Q: What is the target, and where does the binder sit?

A: It is 7,8-dihydroneopterin aldolase, an enzyme of folate synthesis. The site spans strands, a short helix and neighbouring loops. All structures and binding effects here are computed, not measured.

Q: The target sequence is: MQDKVFIRQLQVNTIIGVFDFEKQAKQPLFFDVDMLTDFAKAAQSDNVDDVVDYAKVSARIIAHCEATQVELLETLAEQLATIILSEFAVSQVILRISKPQAVLEAQTVGIEIMRKKQS

The starting design, an 88-residue helical minibinder, is: GRSEEERERERKAYELMQMFKEAMRELLFMLKAIKASGGADPEAYEAAEEFYNEIEQAYEEEVKKFPEYLPYFQQFLDALRDMLDELQ

Predicted structure:
Amino acid sequence: MQDKVFIRQLQVNTIIGVFDFEKQAKQPLFFDVDMLTDFAKAAQSDNVDDVVDYAKVSARIIAHCEATQVELLETLAEQLATIILSEFAVSQVILRISKPQAVLEAQTVGIEIMRKKQS
Amino acid sequence: GRSEEERERERKAYELMQMFKEAMRELLFMLKAIKASGGADPEAYEAAEEFYNEIEQAYEEEVKKFPEYLPYFQQFLDALRDMLDELQ
Repeated sequence: MQDKVFIRQLQVNTIIGVFDFEKQAKQPLFFDVDMLTDFAKAAQSDNVDDVVDYAKVSARIIAHCEATQVELLETLAEQLATIILSEFAVSQVILRISKPQAVLEAQTVGIEIMRKKQS
Repeated sequence: GRSEEERERERKAYELMQMFKEAMRELLFMLKAIKASGGADPEAYEAAEEFYNEIEQAYEEEVKKFPEYLPYFQQFLDALRDMLDELQ
């Protein structure tokens, strides 16, 4: 298992979905993010500039959701994975988006994707 | 950023969402059990209808204050009403 920086259950309230009623109001989405990265340099330097900053990644996810409206969780996940891999020192991202309101019978539903940086 | 007032409103809306979704889920399973039993038990039906009325009243009094965060609840209430009507 490779080292990772992680975010768990980041709540973002945003408009998403294919149905007209979903487009009329925000709903909570929950993000679980694993960002695979190399800790060796930071562990030797003790320098904050050598780490992936989970607070900045969180803020970036929030900002993207606020600036963008898509219908599919898959589209949102692809956009965010691209952003994380291109803007942060992350070699691989595992991103889960949960949509807890959408299915009455389920505690939650959602998707999970895994994407690697092109080398 | 978002104001402290806006974050507090979102926190309250989420708490209400959790409470009402769980209540509606309980009612759904009550109605499914009544249907599976052939719908003959009037006491079970009356309990489910009373529970629906409580959920609907709370929705009108509390949940509608947060319409910008709760898009599915009216859809679920309508479906639960339809199921009650089918079992009557």

The first mutant combines Glu10→Ile and Phe76→Trp. In the binder's first helix, Glu10 hydrogen-bonds to target Asn13; in its third, Phe76 rests on target Leu104. What happens to the interaction?

A: It is predicted to loosen greatly, and no reliable bound arrangement emerges. Isoleucine's side chain cannot hydrogen-bond and tryptophan may be too bulky, but neither replacement can be singled out. The starting design stays.

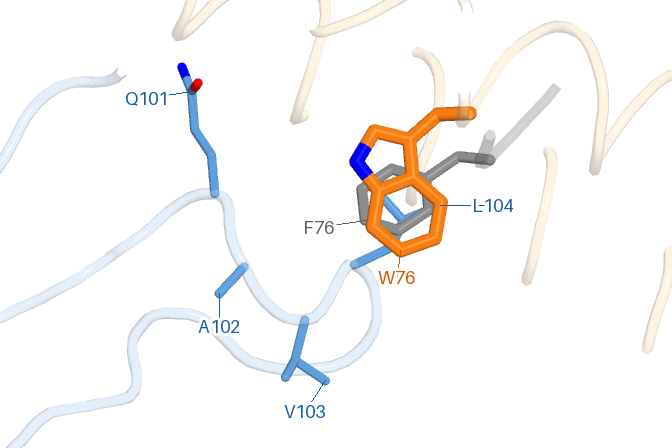
Phe76→Trp near target Gln101 to Leu104, with the old side chain gray, the new one orange and target residues blue. These views use one predicted model apiece and draw its polar contacts as dashes; the description keeps to bonds found in a majority of the models.

Q: Binder loop residue Glu68 shares a backbone hydrogen bond with target Lys26, and third-helix Gln75 touches target Phe21. What's the verdict on Glu68→Asp with Gln75→His?

A: Favorable: stronger predicted binding, so both are carried forward. Both contacts persist, and binder Phe29 now reaches target Glu105, though some hydrogen bonds elsewhere disappear. Histidine's ring may suit Phe21, but the credit belongs to the pair.

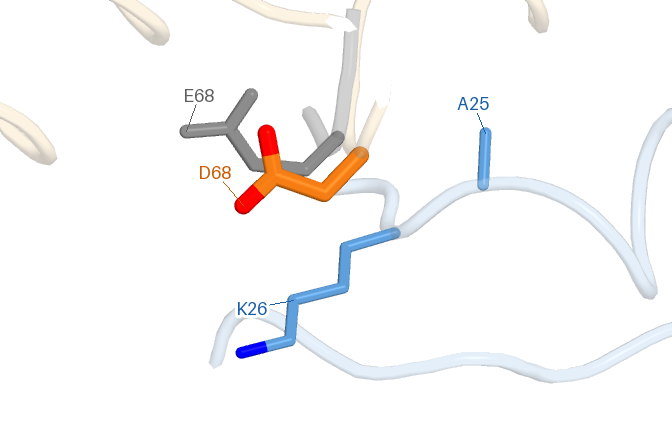
Glu68→Asp beside target Ala25 and Lys26.

Q: In the first helix, Gln18 grazes target Gln101 and Met24 lies against target Leu104. Which binds more tightly, the Gln18→Ala, Met24→Phe mutant or the best design so far?

A: The best design so far, by prediction. Ala18 still grazes Gln101 and Phe24 still meets Leu104, so the contacts leave the drop unexplained.

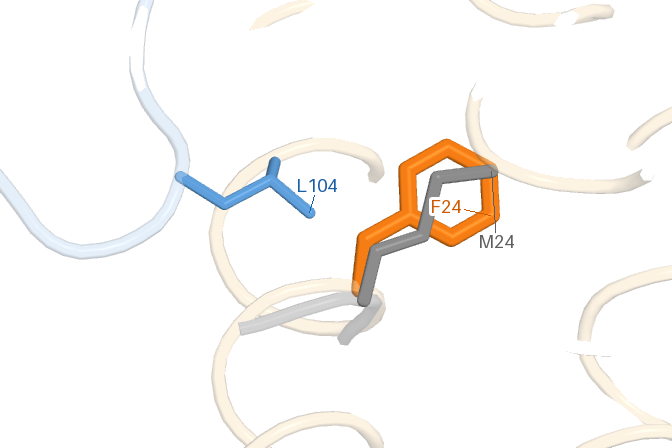
Met24→Phe beside target Leu104.

Q: Arg25, in the same helix, also leans on target Leu104. Would Arg25→Gln leave binding unaffected?

A: Yes, essentially, in the prediction. Glutamine keeps that contact and hydrogen-bonds to Leu104's backbone, suggesting that the positive charge is dispensable. It is not adopted.

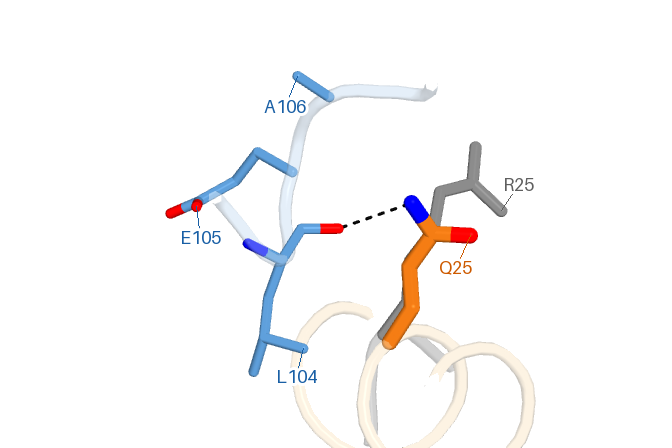
Arg25→Gln near target Leu104, Glu105 and Ala106.

Q: Further along, Leu28 covers target Leu104 and Glu105, and Phe29 touches Glu105. What do Leu28→Ala and Phe29→Ala do to the interaction?

A: They loosen it in the model. Neither alanine keeps a lasting hold on the target. Binder Arg25 now touches Glu105, but apparently cannot make up for the lost nonpolar surface.

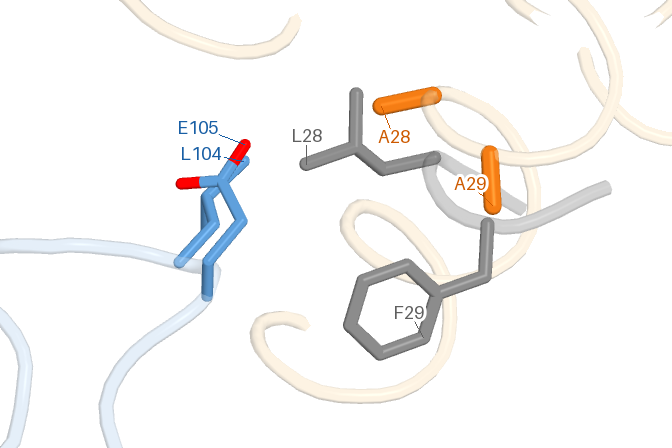
Leu28→Ala and Phe29→Ala opposite target Leu104 and Glu105.

Q: In the third helix, Tyr72 nestles against target Phe21, Gln27 and Gln101, hydrogen-bonding to Gln27, while Phe76 meets target Leu104. What's the verdict on Tyr72→Phe with Phe76→Leu?

A: Unfavorable: weaker predicted binding. Both keep their neighbours, but Phe72 lacks the hydroxyl for that hydrogen bond, and Leu76 is smaller than the ring it replaces. Either could account for the loss.

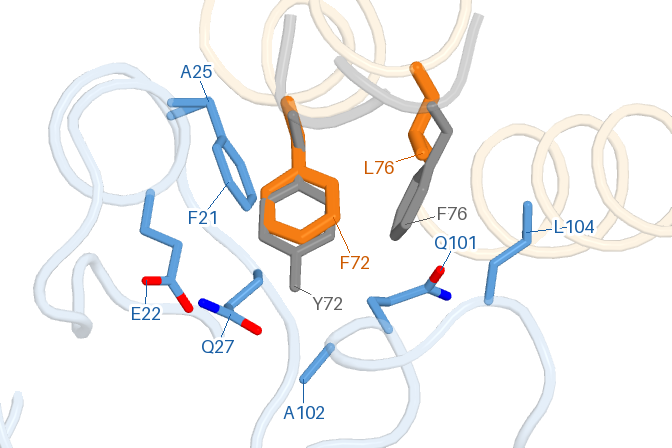
Tyr72→Phe and Phe76→Leu among target Phe21, Gln27, Gln101 and Leu104.

Q: First-helix Lys32 forms a salt bridge with target Glu105. Which binds more tightly, Lys32→Arg or the best design so far?

A: Neither; they look equivalent in the prediction. Arginine preserves the bridge and also lies against Glu105, so either positive side chain seems to serve. Lysine stays.

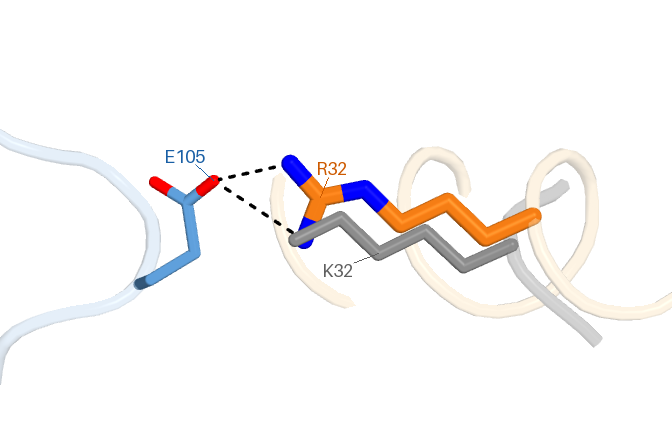
Lys32→Arg beside target Glu105.

Q: Tyr69, in the binder's loop, presses against target Asn13 and Lys26. Is it true that Tyr69→Lys would leave binding unaffected?

A: No, predicted binding drops sharply. Lys69 only brushes target Asn13, Ala25 and Lys26, and binder Tyr72 loses its hydrogen bond to target Gln27. A thin, charged chain probably cannot replace the ring's broad surface.

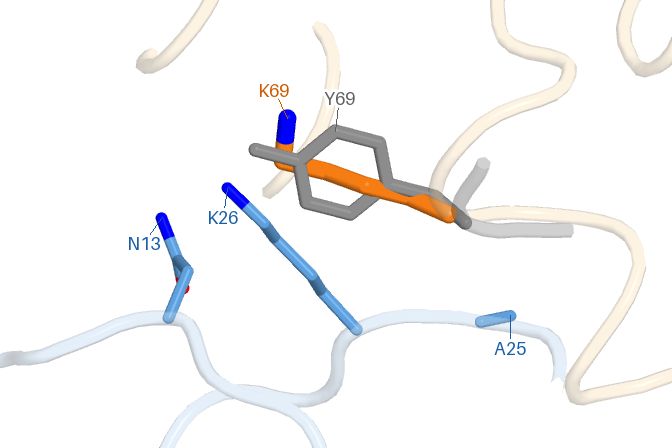
Tyr69→Lys near target Asn13, Ala25 and Lys26.

Q: What does Tyr69→Asp, paired with Phe76→Leu, do to the interaction? These again replace the rings on target Asn13 and Lys26, and on Leu104.

A: It is predicted to loosen greatly. Asp69 hardly reaches those partners, and Leu76 only skims Leu104. Both charges now fare poorly at 69, which points to the missing ring, although Leu76 may contribute here.

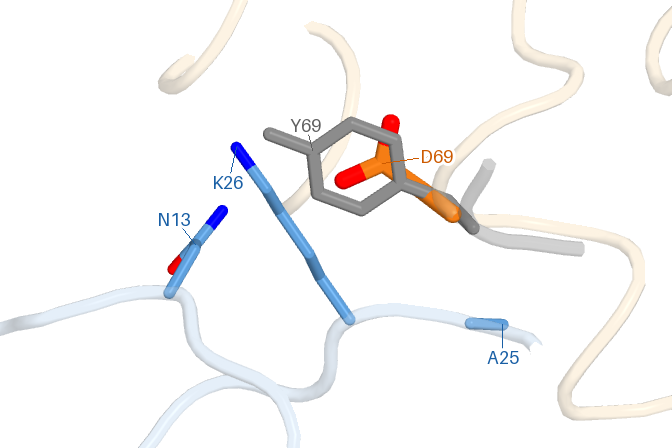
Tyr69→Asp near target Asn13, Ala25 and Lys26.

Q: First-helix Met17 touches target Pro28 and Gln101, and third-helix Pro71 touches target Ala25. What's the verdict on Met17→Phe with Pro71→Gly?

A: Strongly unfavorable: much weaker predicted binding. Phe17 meets target Gln27 and Pro28 but leaves Gln101, and Gly71 scarcely reaches Ala25. The rigid ring may fit badly, or glycine may make the helix too flexible.

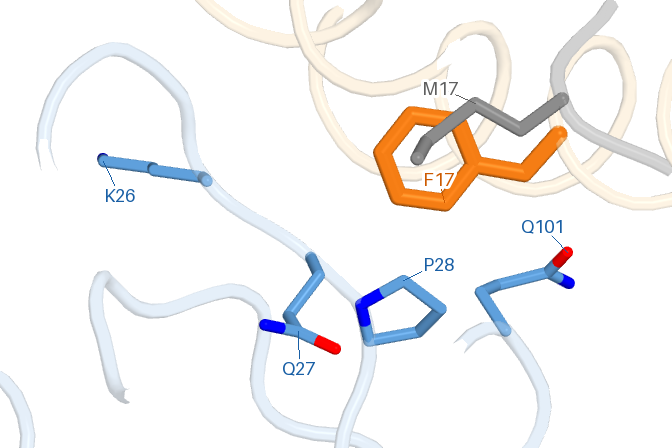
Met17→Phe near target Lys26, Gln27, Pro28 and Gln101.

Q: Pro71→Ser alone changes that same neighbour of target Ala25. Which binds more tightly, this mutant or the best design so far?

A: The mutant is predicted to, and it becomes the best design so far. Ser71 makes little contact with Ala25, so the benefit may be indirect. Binder Glu10 regains its hydrogen bond to target Asn13, and binder Phe73 reaches target Gln101. Binder Tyr72 gives up its hydrogen bond to Gln27, while Met17 and Lys21 stop resting on Gln101. The Ala25 contact itself seems expendable, and its loss is an unlikely explanation for the previous mutant.

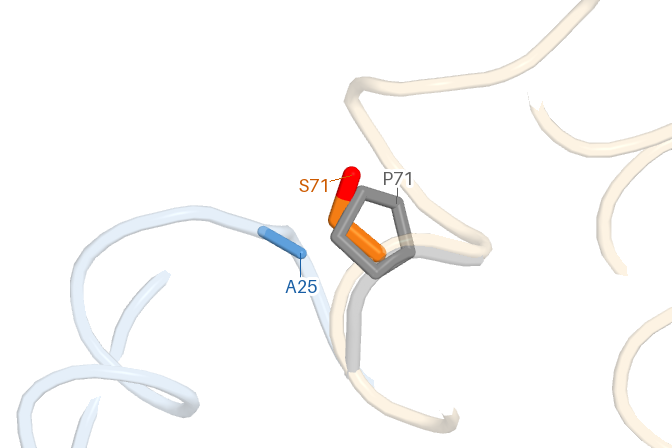
Pro71→Ser beside target Ala25.

Q: First-helix Lys21 hydrogen-bonds to the backbone of target Pro100, Ala106 and Gln107, and lies along Leu104. Would Lys21→Pro leave binding unaffected?

A: No, predicted binding falls steeply, and the model finds no trustworthy placement for the binder. Proline cannot donate hydrogen bonds to those backbone carbonyls and tends to kink a helix; both effects may matter.

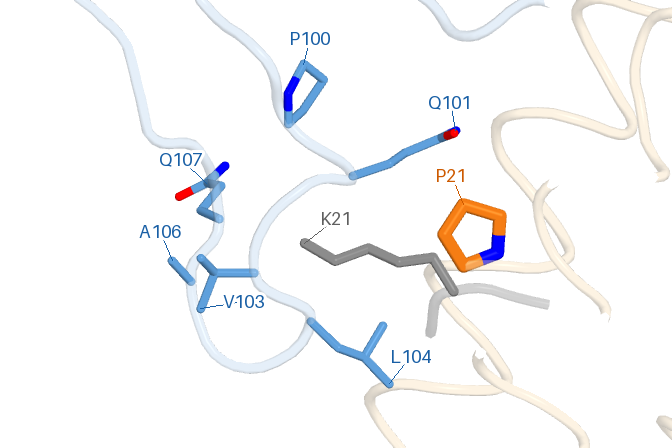
Lys21→Pro facing the target loop from Pro100 to Gln107.

Q: Binder Met17 now rests on target Pro28, and Phe76 still rests on target Leu104. What do Met17→Gln and Phe76→Tyr do to the interaction?

A: They are predicted to loosen it. Gln17 trades Pro28 for a hydrogen bond to target Lys26's backbone. Tyr76 keeps Leu104 and hydrogen-bonds to the backbone of target Gln101 and Ala102, while binder Glu10 lets go of Asn13. The new bonds may not repay the cost of pulling polar groups out of water.

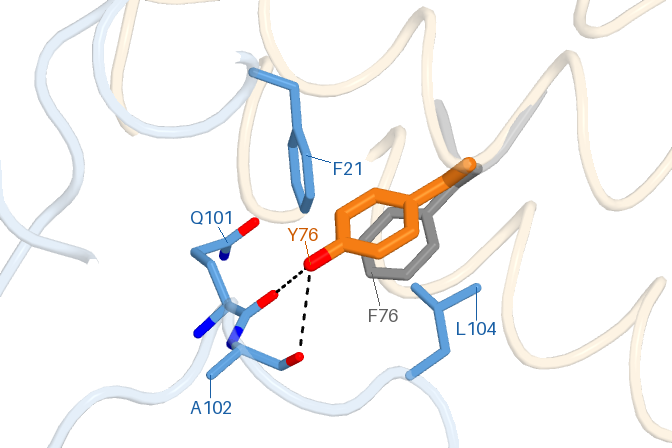
Phe76→Tyr near target Phe21, Gln101, Ala102 and Leu104.

Q: Loop residue Tyr69 still lies against target Asn13 and Lys26. What's the verdict on Tyr69→Met?

A: Unfavorable: weaker predicted binding. Methionine holds Asn13 but loses Lys26. The drop is milder than with the charged replacements, though measured against a newer design, suggesting that a nonpolar chain partly stands in for the ring.

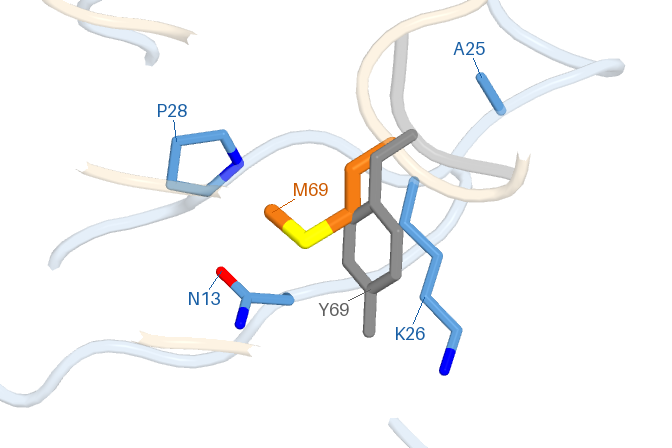
Tyr69→Met near target Asn13, Ala25, Lys26 and Pro28.

Q: With Ser71 in place, binder Arg25 still leans on target Leu104. Which binds more tightly, Arg25→Gln or the best design so far?

A: Neither; the predictions are again about level. Gln25 keeps the contact and hydrogen-bonds to the backbone of target Leu104 and Glu105, perhaps merely replacing bonds to water. Arginine stays.

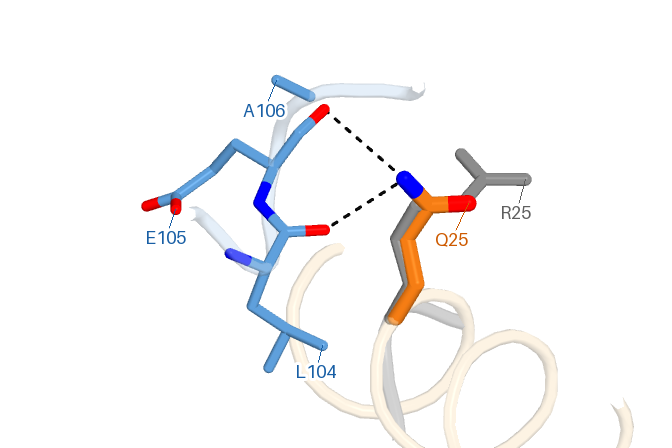
Arg25→Gln near target Leu104, Glu105 and Ala106.

Q: Binder Glu10 touches and hydrogen-bonds to target Asn13. Binder Tyr72 contacts target Phe21, Glu22, Gln27 and Gln101, hydrogen-bonding to Gln101's backbone. Would Glu10→Asn with Tyr72→Asn leave binding unaffected?

A: No, it is expected to drop sharply. Asn10 has no stable partner. Asn72 stays by Phe21 and hydrogen-bonds to the backbone of target Glu22 and Ala25, but loses Gln27 and Gln101. It is probably too short to span the site, though the shortening at 10 may also count.

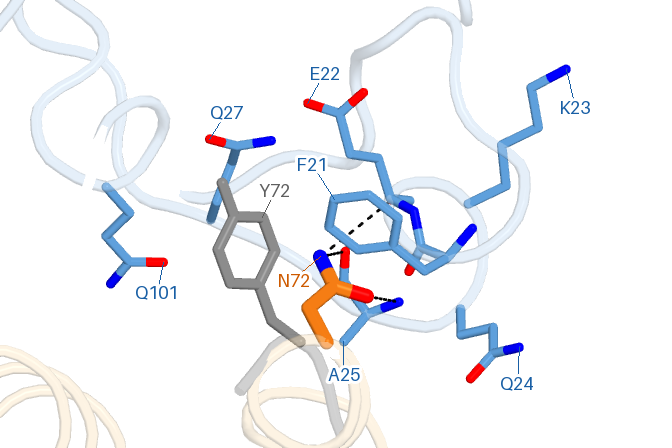
Tyr72→Asn near target Phe21, Glu22, Ala25, Gln27 and Gln101.

Q: Which design is best overall?

A: The one carrying Glu68→Asp, Gln75→His and Pro71→Ser. It has a confidently modelled interface and is predicted to bind far better than the start.

Its sequence is: GRSEEERERERKAYELMQMFKEAMRELLFMLKAIKASGGADPEAYEAAEEFYNEIEQAYEEEVKKFPDYLSYFQHFLDALRDMLDELQ

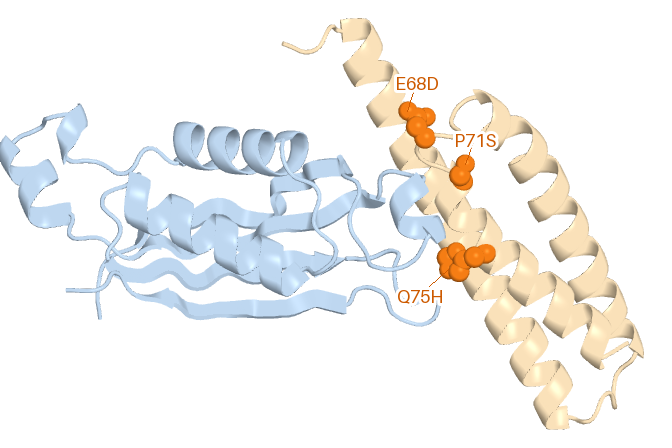
The final complex, with the target pale blue, the binder pale orange and side chains that differ from the start as orange spheres.

Q: What does this target want from a binder?

A: Along the target's Pro100 to Gln107 loop, the predictions favor binder Lys21 bonding to the backbone, nonpolar Met24, Leu28 and Phe76 around Leu104, and Phe29 beside Glu105. Position 32 takes lysine or arginine for its salt bridge, and 25 accepts arginine or glutamine.

Across the rest of the site, they favor binder Tyr69 on target Asn13 and Lys26, Tyr72 spanning Phe21 to Gln101, and Met17 on Pro28. Ser71 is preferred to proline, and Asp68 with His75 helps as a pair. Support for 17, 24, 28, 29, 72 and 76 comes only from paired replacements.

They disfavor proline at 21, charge at 69, shrinking the large contact residues, and trading nonpolar contact for extra hydrogen bonds.